The binder, an antibody Fv, covered a largely helical surface of a DUF86 domain-containing protein from Nitrobacteraceae, made up of the target's C-terminal end and a stretch from the middle of its chain. Every structure and every effect on binding described here was predicted by computation, and none was measured.

Target sequence: MPGRDRHCRTARSGRCRPHPDGSCAVAVSRRSVLDWLNDIIAWGERLEGHLAGVSYEGFLNDPKTQDAAAKCAEAIGVAANELAKLDPTLEARFPELQLGLAYRARNKLSHGYYMVEQQIVWTTVTISIPQTVAAARRAKYLF

Starting Fv: VH: EVQLQESGPSLVKPSQTLSLTCSVTGDSITSNYWNWIRKFPGNKLEYMGYIFPDGATYYNPSLESRISITRDTSKNQYYLQLNSVTTEDTATYFCARAGQGLKLDYWGQGTTLTVSS VL: QAVVTQESALTTSPGETVTLTCRSSTGAVTNGHIVNWVQEKPDHLFTGLIGGKGNRLPGVPARFSGSLIGDKAALTITGAQTEDEAIYFCALRHKTQWVFGGGTKLTVL

Numbering runs sequentially along each chain and follows no antibody scheme. Binder residues are labelled heavy-chain or light-chain, and all others belong to the target. Each step mutated the parent, meaning the best design up to that point.

## Step 1: heavy-chain F52->L

Heavy-chain F52, in CDR-H2, lay against R138. With leucine in its place, the design was far less likely to bind, by the model, and the parent was kept. No reliable pose emerged. A broad, nonpolar ring can lie along an arginine side chain, and leucine probably could not supply that surface.

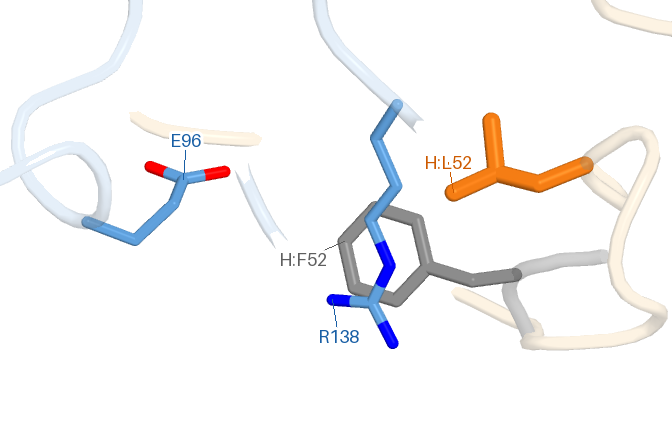
Heavy-chain F52->L near E96 and R138, with the old side chain in gray, the new one in orange and target residues in blue. Here and below, any dashes link polar atoms that lie close in one sampled model; a bond that most other predictions lack is treated as absent in the text.

## Step 2: heavy-chain G101->Q

In CDR-H3, heavy-chain G101 formed a backbone-to-backbone hydrogen bond with Y141. The glutamine variant was superior by the score and became the parent. The bond persisted, and neighbouring heavy-chain L102 gained packing against F94. Since the new side chain added no clear contact, replacing a flexible glycine may have helped by steadying the loop.

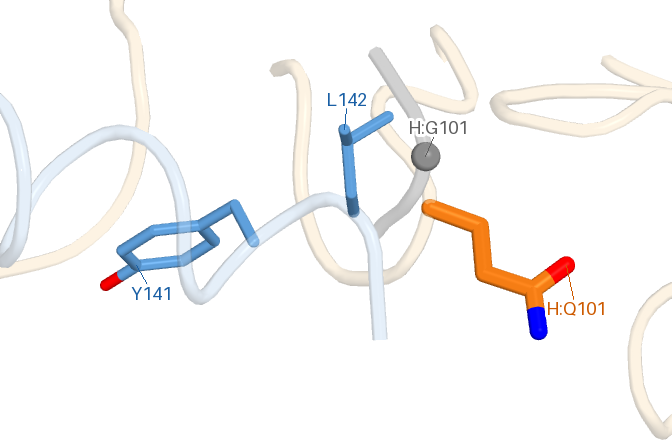
Heavy-chain G101->Q beside Y141 and L142.

## Step 3: heavy-chain F52->I

In the new parent, heavy-chain F52 touched both R138 and Y141. Isoleucine there proved far inferior by the score and was discarded. The complex could not be modelled with confidence, again suggesting that a greasy, branched side chain was no substitute for the flat ring.

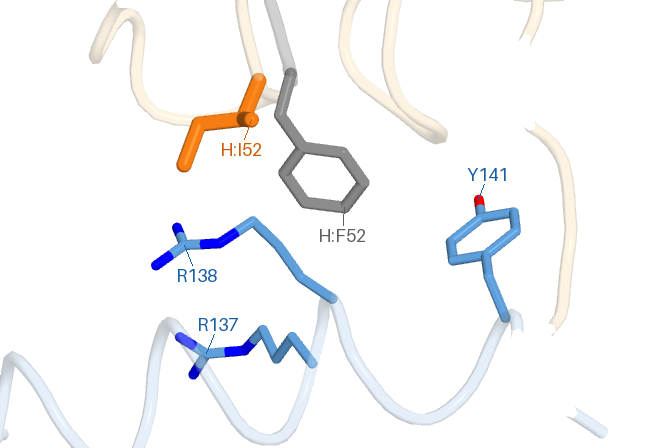
Heavy-chain F52->I laid onto the parent's pose, with R137, R138 and Y141.

## Step 4: heavy-chain Q100->S

Heavy-chain Q100, in CDR-H3, rested on F143 and hydrogen-bonded to its backbone. By the model, the serine variant was much less likely to bind, so it was dropped. Its placement was uncertain. Serine has far less reach than glutamine, but whether the target contact or support for the loop mattered more remained unclear.

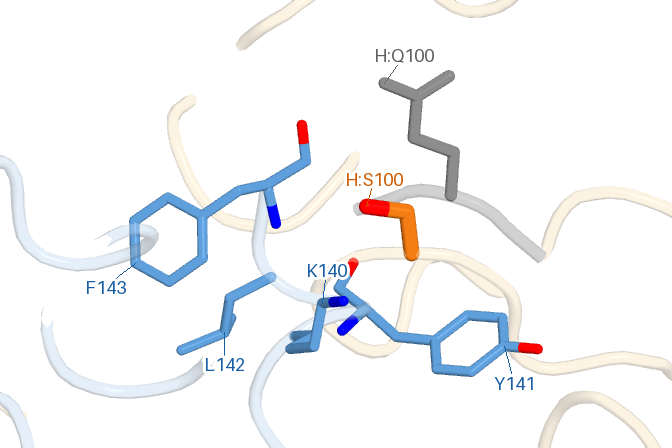
Heavy-chain Q100->S laid onto the parent's pose, with Y141, L142 and F143.

## Step 5: heavy-chain A56->F

Heavy-chain A56, in CDR-H2, only grazed R138. Phenylalanine made the design more likely to bind, by the model, and was carried forward. The new ring packed against R138, the backbone of light-chain N31 gained a hydrogen bond to T89, and heavy-chain L102 left F94. Covering more of the long arginine side chain was the likely benefit.

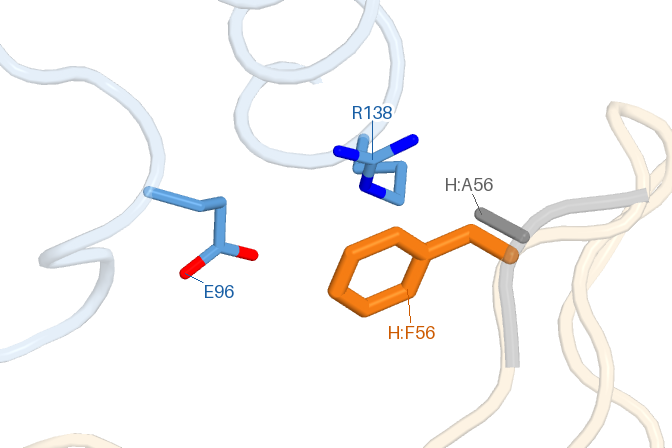
Heavy-chain A56->F near E96 and R138.

## Step 6: heavy-chain N32->L

In CDR-H1, heavy-chain N32 lay against Y141 and hydrogen-bonded to it through its own backbone. The leucine variant was far inferior by the score and was set aside. Packing on Y141 survived, but the bond did not. Heavy-chain Q100 also lost its hold on F143, and heavy-chain L102 its backbone bond with Y141. Leucine has the same backbone atoms, so the polar asparagine side chain had probably helped position the loops.

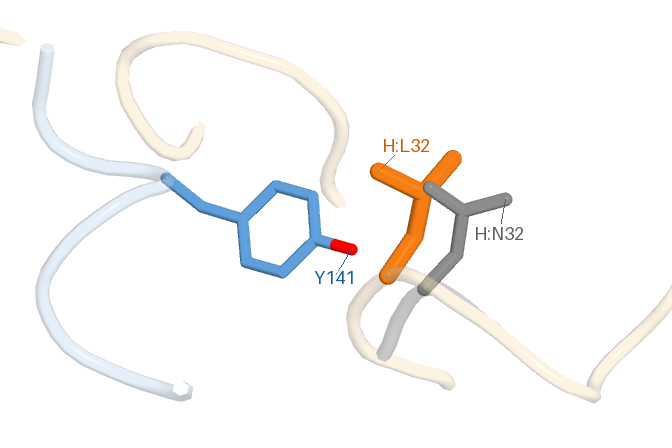
Heavy-chain N32->L beside Y141.

## Step 7: heavy-chain D54->A

Heavy-chain D54, in CDR-H2, formed a salt bridge with R138. Changing it to alanine left the design far less likely to bind, by the model, and the parent stood. No dependable pose was found, plausibly because the arginine had lost the negative charge that balanced it.

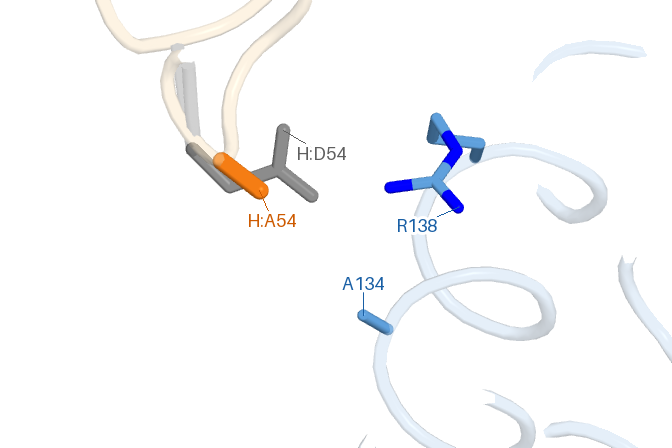
Heavy-chain D54->A laid onto the parent's pose, with A134 and R138.

## Step 8: heavy-chain Y33->L

Heavy-chain Y33, in CDR-H1, packed against R138 and Y141 and hydrogen-bonded to the R138 backbone. By the score, leucine was inferior, and it was not kept. It touched only Y141, and hydrogen bonds from heavy-chain Q100 and L102 to the target disappeared. New contacts, including a bond from heavy-chain Y50 to E96, apparently did not make up for the missing ring and hydroxyl.

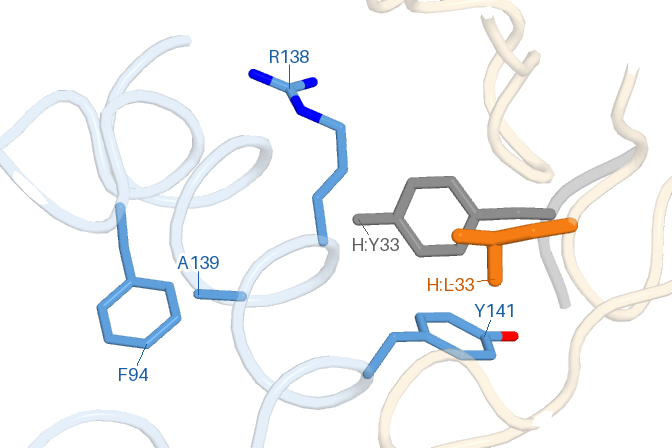
Heavy-chain Y33->L with F94, R138, A139 and Y141.

## Step 9: heavy-chain S31->R

Heavy-chain S31, in CDR-H1, made only glancing contact with Y141. The arginine variant was about as likely to bind as the parent, by the model, and was not adopted. Arginine was just as peripheral, which probably explained the indifference. Light-chain K53 no longer sat near the like charge of the target's R93, with no evident gain.

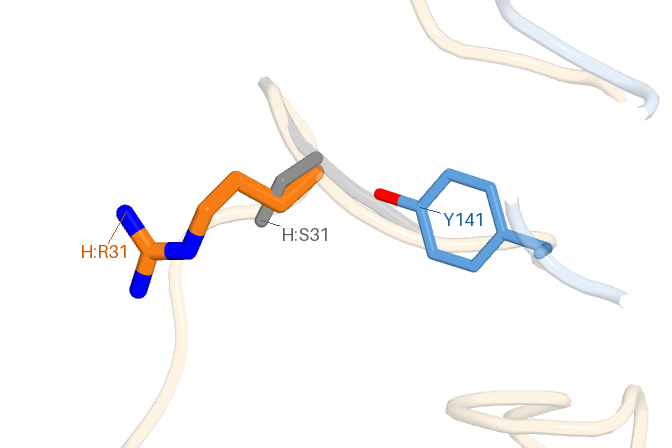
Heavy-chain S31->R near Y141.

## Step 10: heavy-chain F52->Q

Glutamine replaced the heavy-chain F52 ring that lay against R138 and Y141. The result was far inferior by the score, leaving the parent in place. There was no trustworthy pose to inspect, but a flexible polar side chain seemed to serve no better than the aliphatic ones.

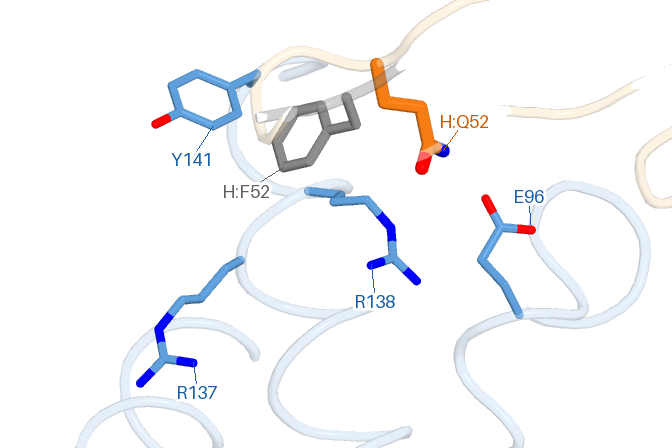
Heavy-chain F52->Q with E96, R137, R138 and Y141.

## Step 11: heavy-chain Y33->I

Isoleucine took the place of heavy-chain Y33, which contacted R138 and Y141. This design was less likely to bind, by the model, and was rejected. Like leucine, isoleucine reached only Y141. Heavy-chain F56 gained contacts with E96 and Q98 while heavy-chain Q100 lost F143, suggesting that the binder shifted without the tyrosine's bond to the R138 backbone.

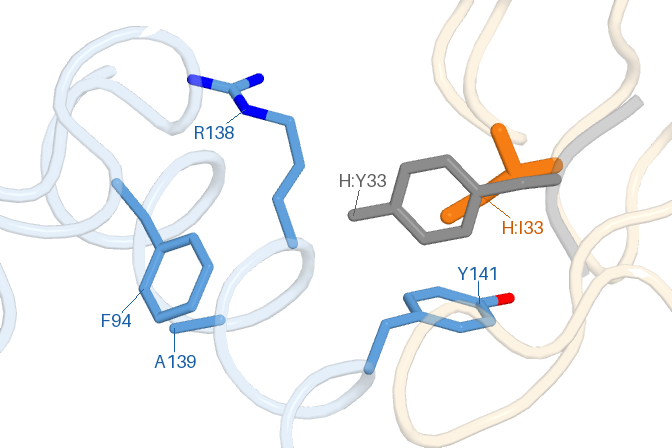
Heavy-chain Y33->I with F94, R138, A139 and Y141.

## Step 12: heavy-chain P53->A

Heavy-chain P53, in CDR-H2, had no consistent contact with the target in this parent. Alanine was superior by the score, and the variant became the parent. It made no consistent contact either, but heavy-chain F56 now also packed on E96. Heavy-chain Q100 lost its contacts with F143, which were evidently dispensable here, and light-chain N31 lost its bond to T89. Removing the rigid proline may have let the loop settle better, though the contacts alone did not explain the gain.

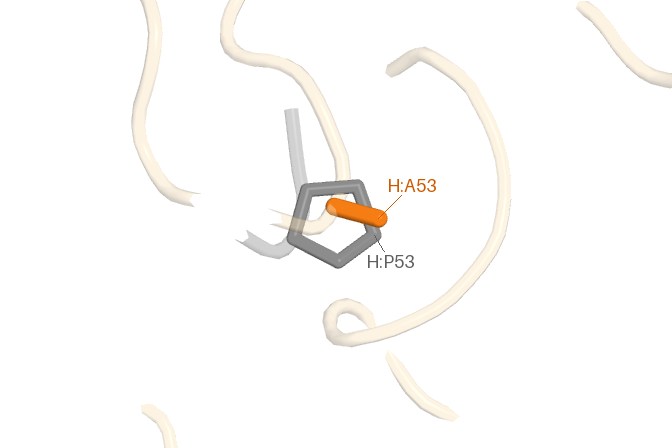
Heavy-chain P53->A, with no target residue close enough to be drawn.

## Step 13: heavy-chain F52->H

Histidine was substituted for heavy-chain F52, still lying against R138 and Y141. By the model, the variant was far less likely to bind, and it was abandoned. Histidine kept both contacts, but heavy-chain Y33 lost its packing on R138, and heavy-chain Q101 its packing on F143. Heavy-chain L102 exchanged its backbone bond with Y141 for contacts with F94 and L142. A smaller, more polar ring apparently could not hold the same arrangement.

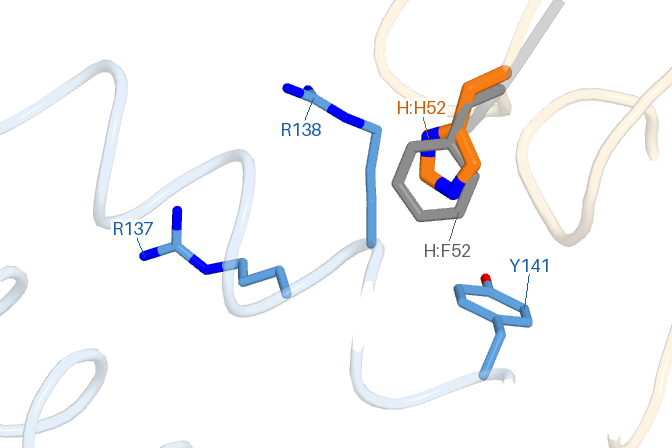
Heavy-chain F52->H with R137, R138 and Y141.

## Step 14: light-chain G32->R

Light-chain G32, in CDR-L1, scarcely brushed the target's R93. Arginine there was inferior by the score and was not retained. It packed against T89 and A92, while light-chain I34 moved from L142 to the target's R93 and F94. Heavy-chain F56 lost E96, and heavy-chain Q101 lost F143. The added bulk, and perhaps a positive charge near a target arginine, may have displaced the binder.

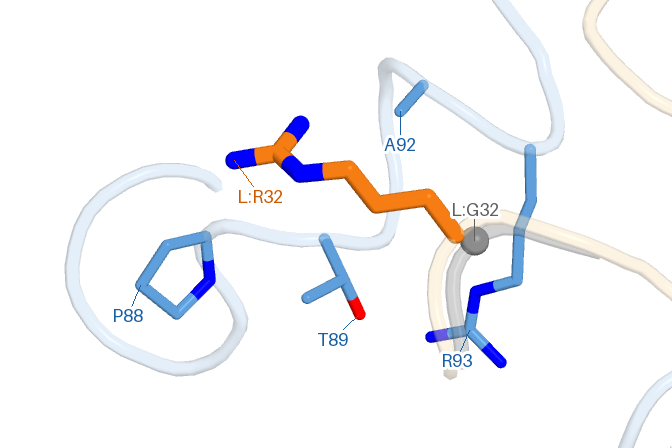
Light-chain G32->R, with the old binder laid onto the new pose, near the target's T89, A92 and R93.

## Step 15: light-chain R93->G

Light-chain R93, in CDR-L3, hydrogen-bonded to the backbone of the target's R93. The glycine variant was less likely to bind, by the model, so the parent remained. Glycine made no lasting contact, and light-chain I34 again left L142. Light-chain N31 gained a bond to the target's R93, but this seemingly could not replace the long arginine's anchorage.

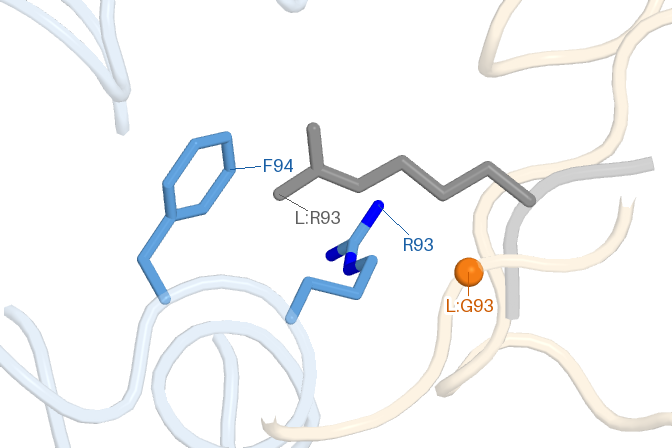
Light-chain R93->G near the target's R93 and F94.

## Step 16: heavy-chain S31->G

Heavy-chain S31, at the fringe of Y141, was changed to glycine. The variant was level with the parent by the score and was not taken forward. Contacts were unchanged. With both arginine and glycine tolerated, this side chain appeared to contribute little.

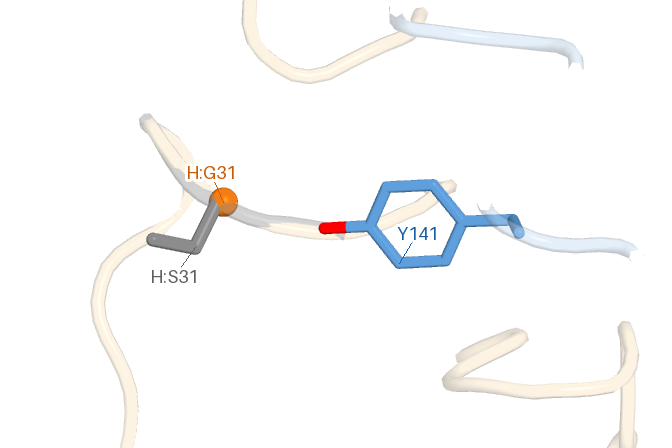
Heavy-chain S31->G near Y141.

## Step 17: heavy-chain Y33->N

Asparagine replaced heavy-chain Y33, the partner of R138 and Y141. By the score, the variant was inferior, and the parent was retained. Asparagine held no stable target contact. Although a few contacts formed elsewhere, heavy-chain L102 lost its backbone bond with Y141, and light-chain T96 its packing on P95. Asparagine can donate hydrogen bonds, but was probably too short to make the tyrosine's.

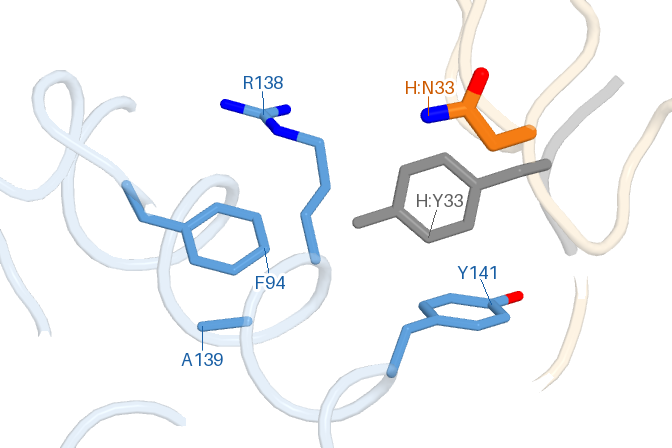
Heavy-chain Y33->N with F94, R138, A139 and Y141.

## The final design and the target's preferences

The best design carried heavy-chain P53->A + A56->F + G101->Q. By the model, it was far more likely to bind than the starting Fv, and its interface was predicted with confidence.

Final Fv: VH: EVQLQESGPSLVKPSQTLSLTCSVTGDSITSNYWNWIRKFPGNKLEYMGYIFADGFTYYNPSLESRISITRDTSKNQYYLQLNSVTTEDTATYFCARAGQQLKLDYWGQGTTLTVSS VL: QAVVTQESALTTSPGETVTLTCRSSTGAVTNGHIVNWVQEKPDHLFTGLIGGKGNRLPGVPARFSGSLIGDKAALTITGAQTEDEAIYFCALRHKTQWVFGGGTKLTVL

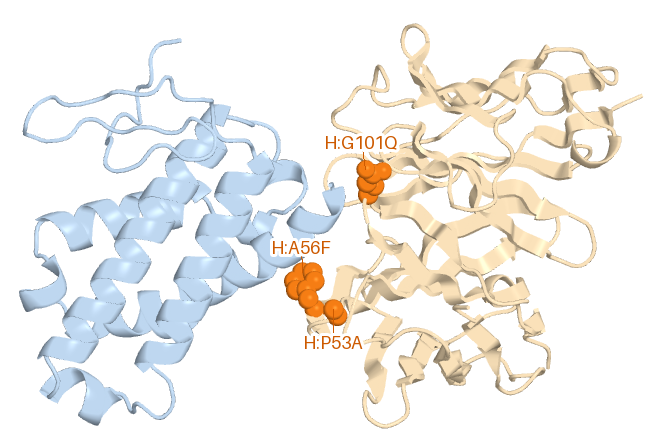
The final complex, with the target in pale blue, the binder in pale orange and the mutated side chains as orange spheres.

The predicted interface centred on R138 and Y141. Around R138, the predictions favored phenylalanines at heavy-chain 52 and 56, an aspartate at heavy-chain 54 for the salt bridge, and a tyrosine at heavy-chain 33 to reach the target's backbone. Y141 was held by two of those rings, heavy-chain Y33 and F52, and by backbone hydrogen bonds from heavy-chain N32, Q101 and L102. For reasons that may involve loop shape, glutamine was preferred to glycine at heavy-chain 101, and alanine to proline at heavy-chain 53. At the other side of the site, the predictions favored light-chain R93 bonding to the target's backbone, while heavy-chain 31 tolerated both replacements tried.

The changes to avoid, by the model, were smaller or non-aromatic side chains at heavy-chain 33 and 52, loss of the charge at heavy-chain 54, leucine at heavy-chain 32, serine at heavy-chain 100, glycine at light-chain 93 and arginine at light-chain 32. New contacts at the edges did not compensate for disturbing the group around R138 and Y141.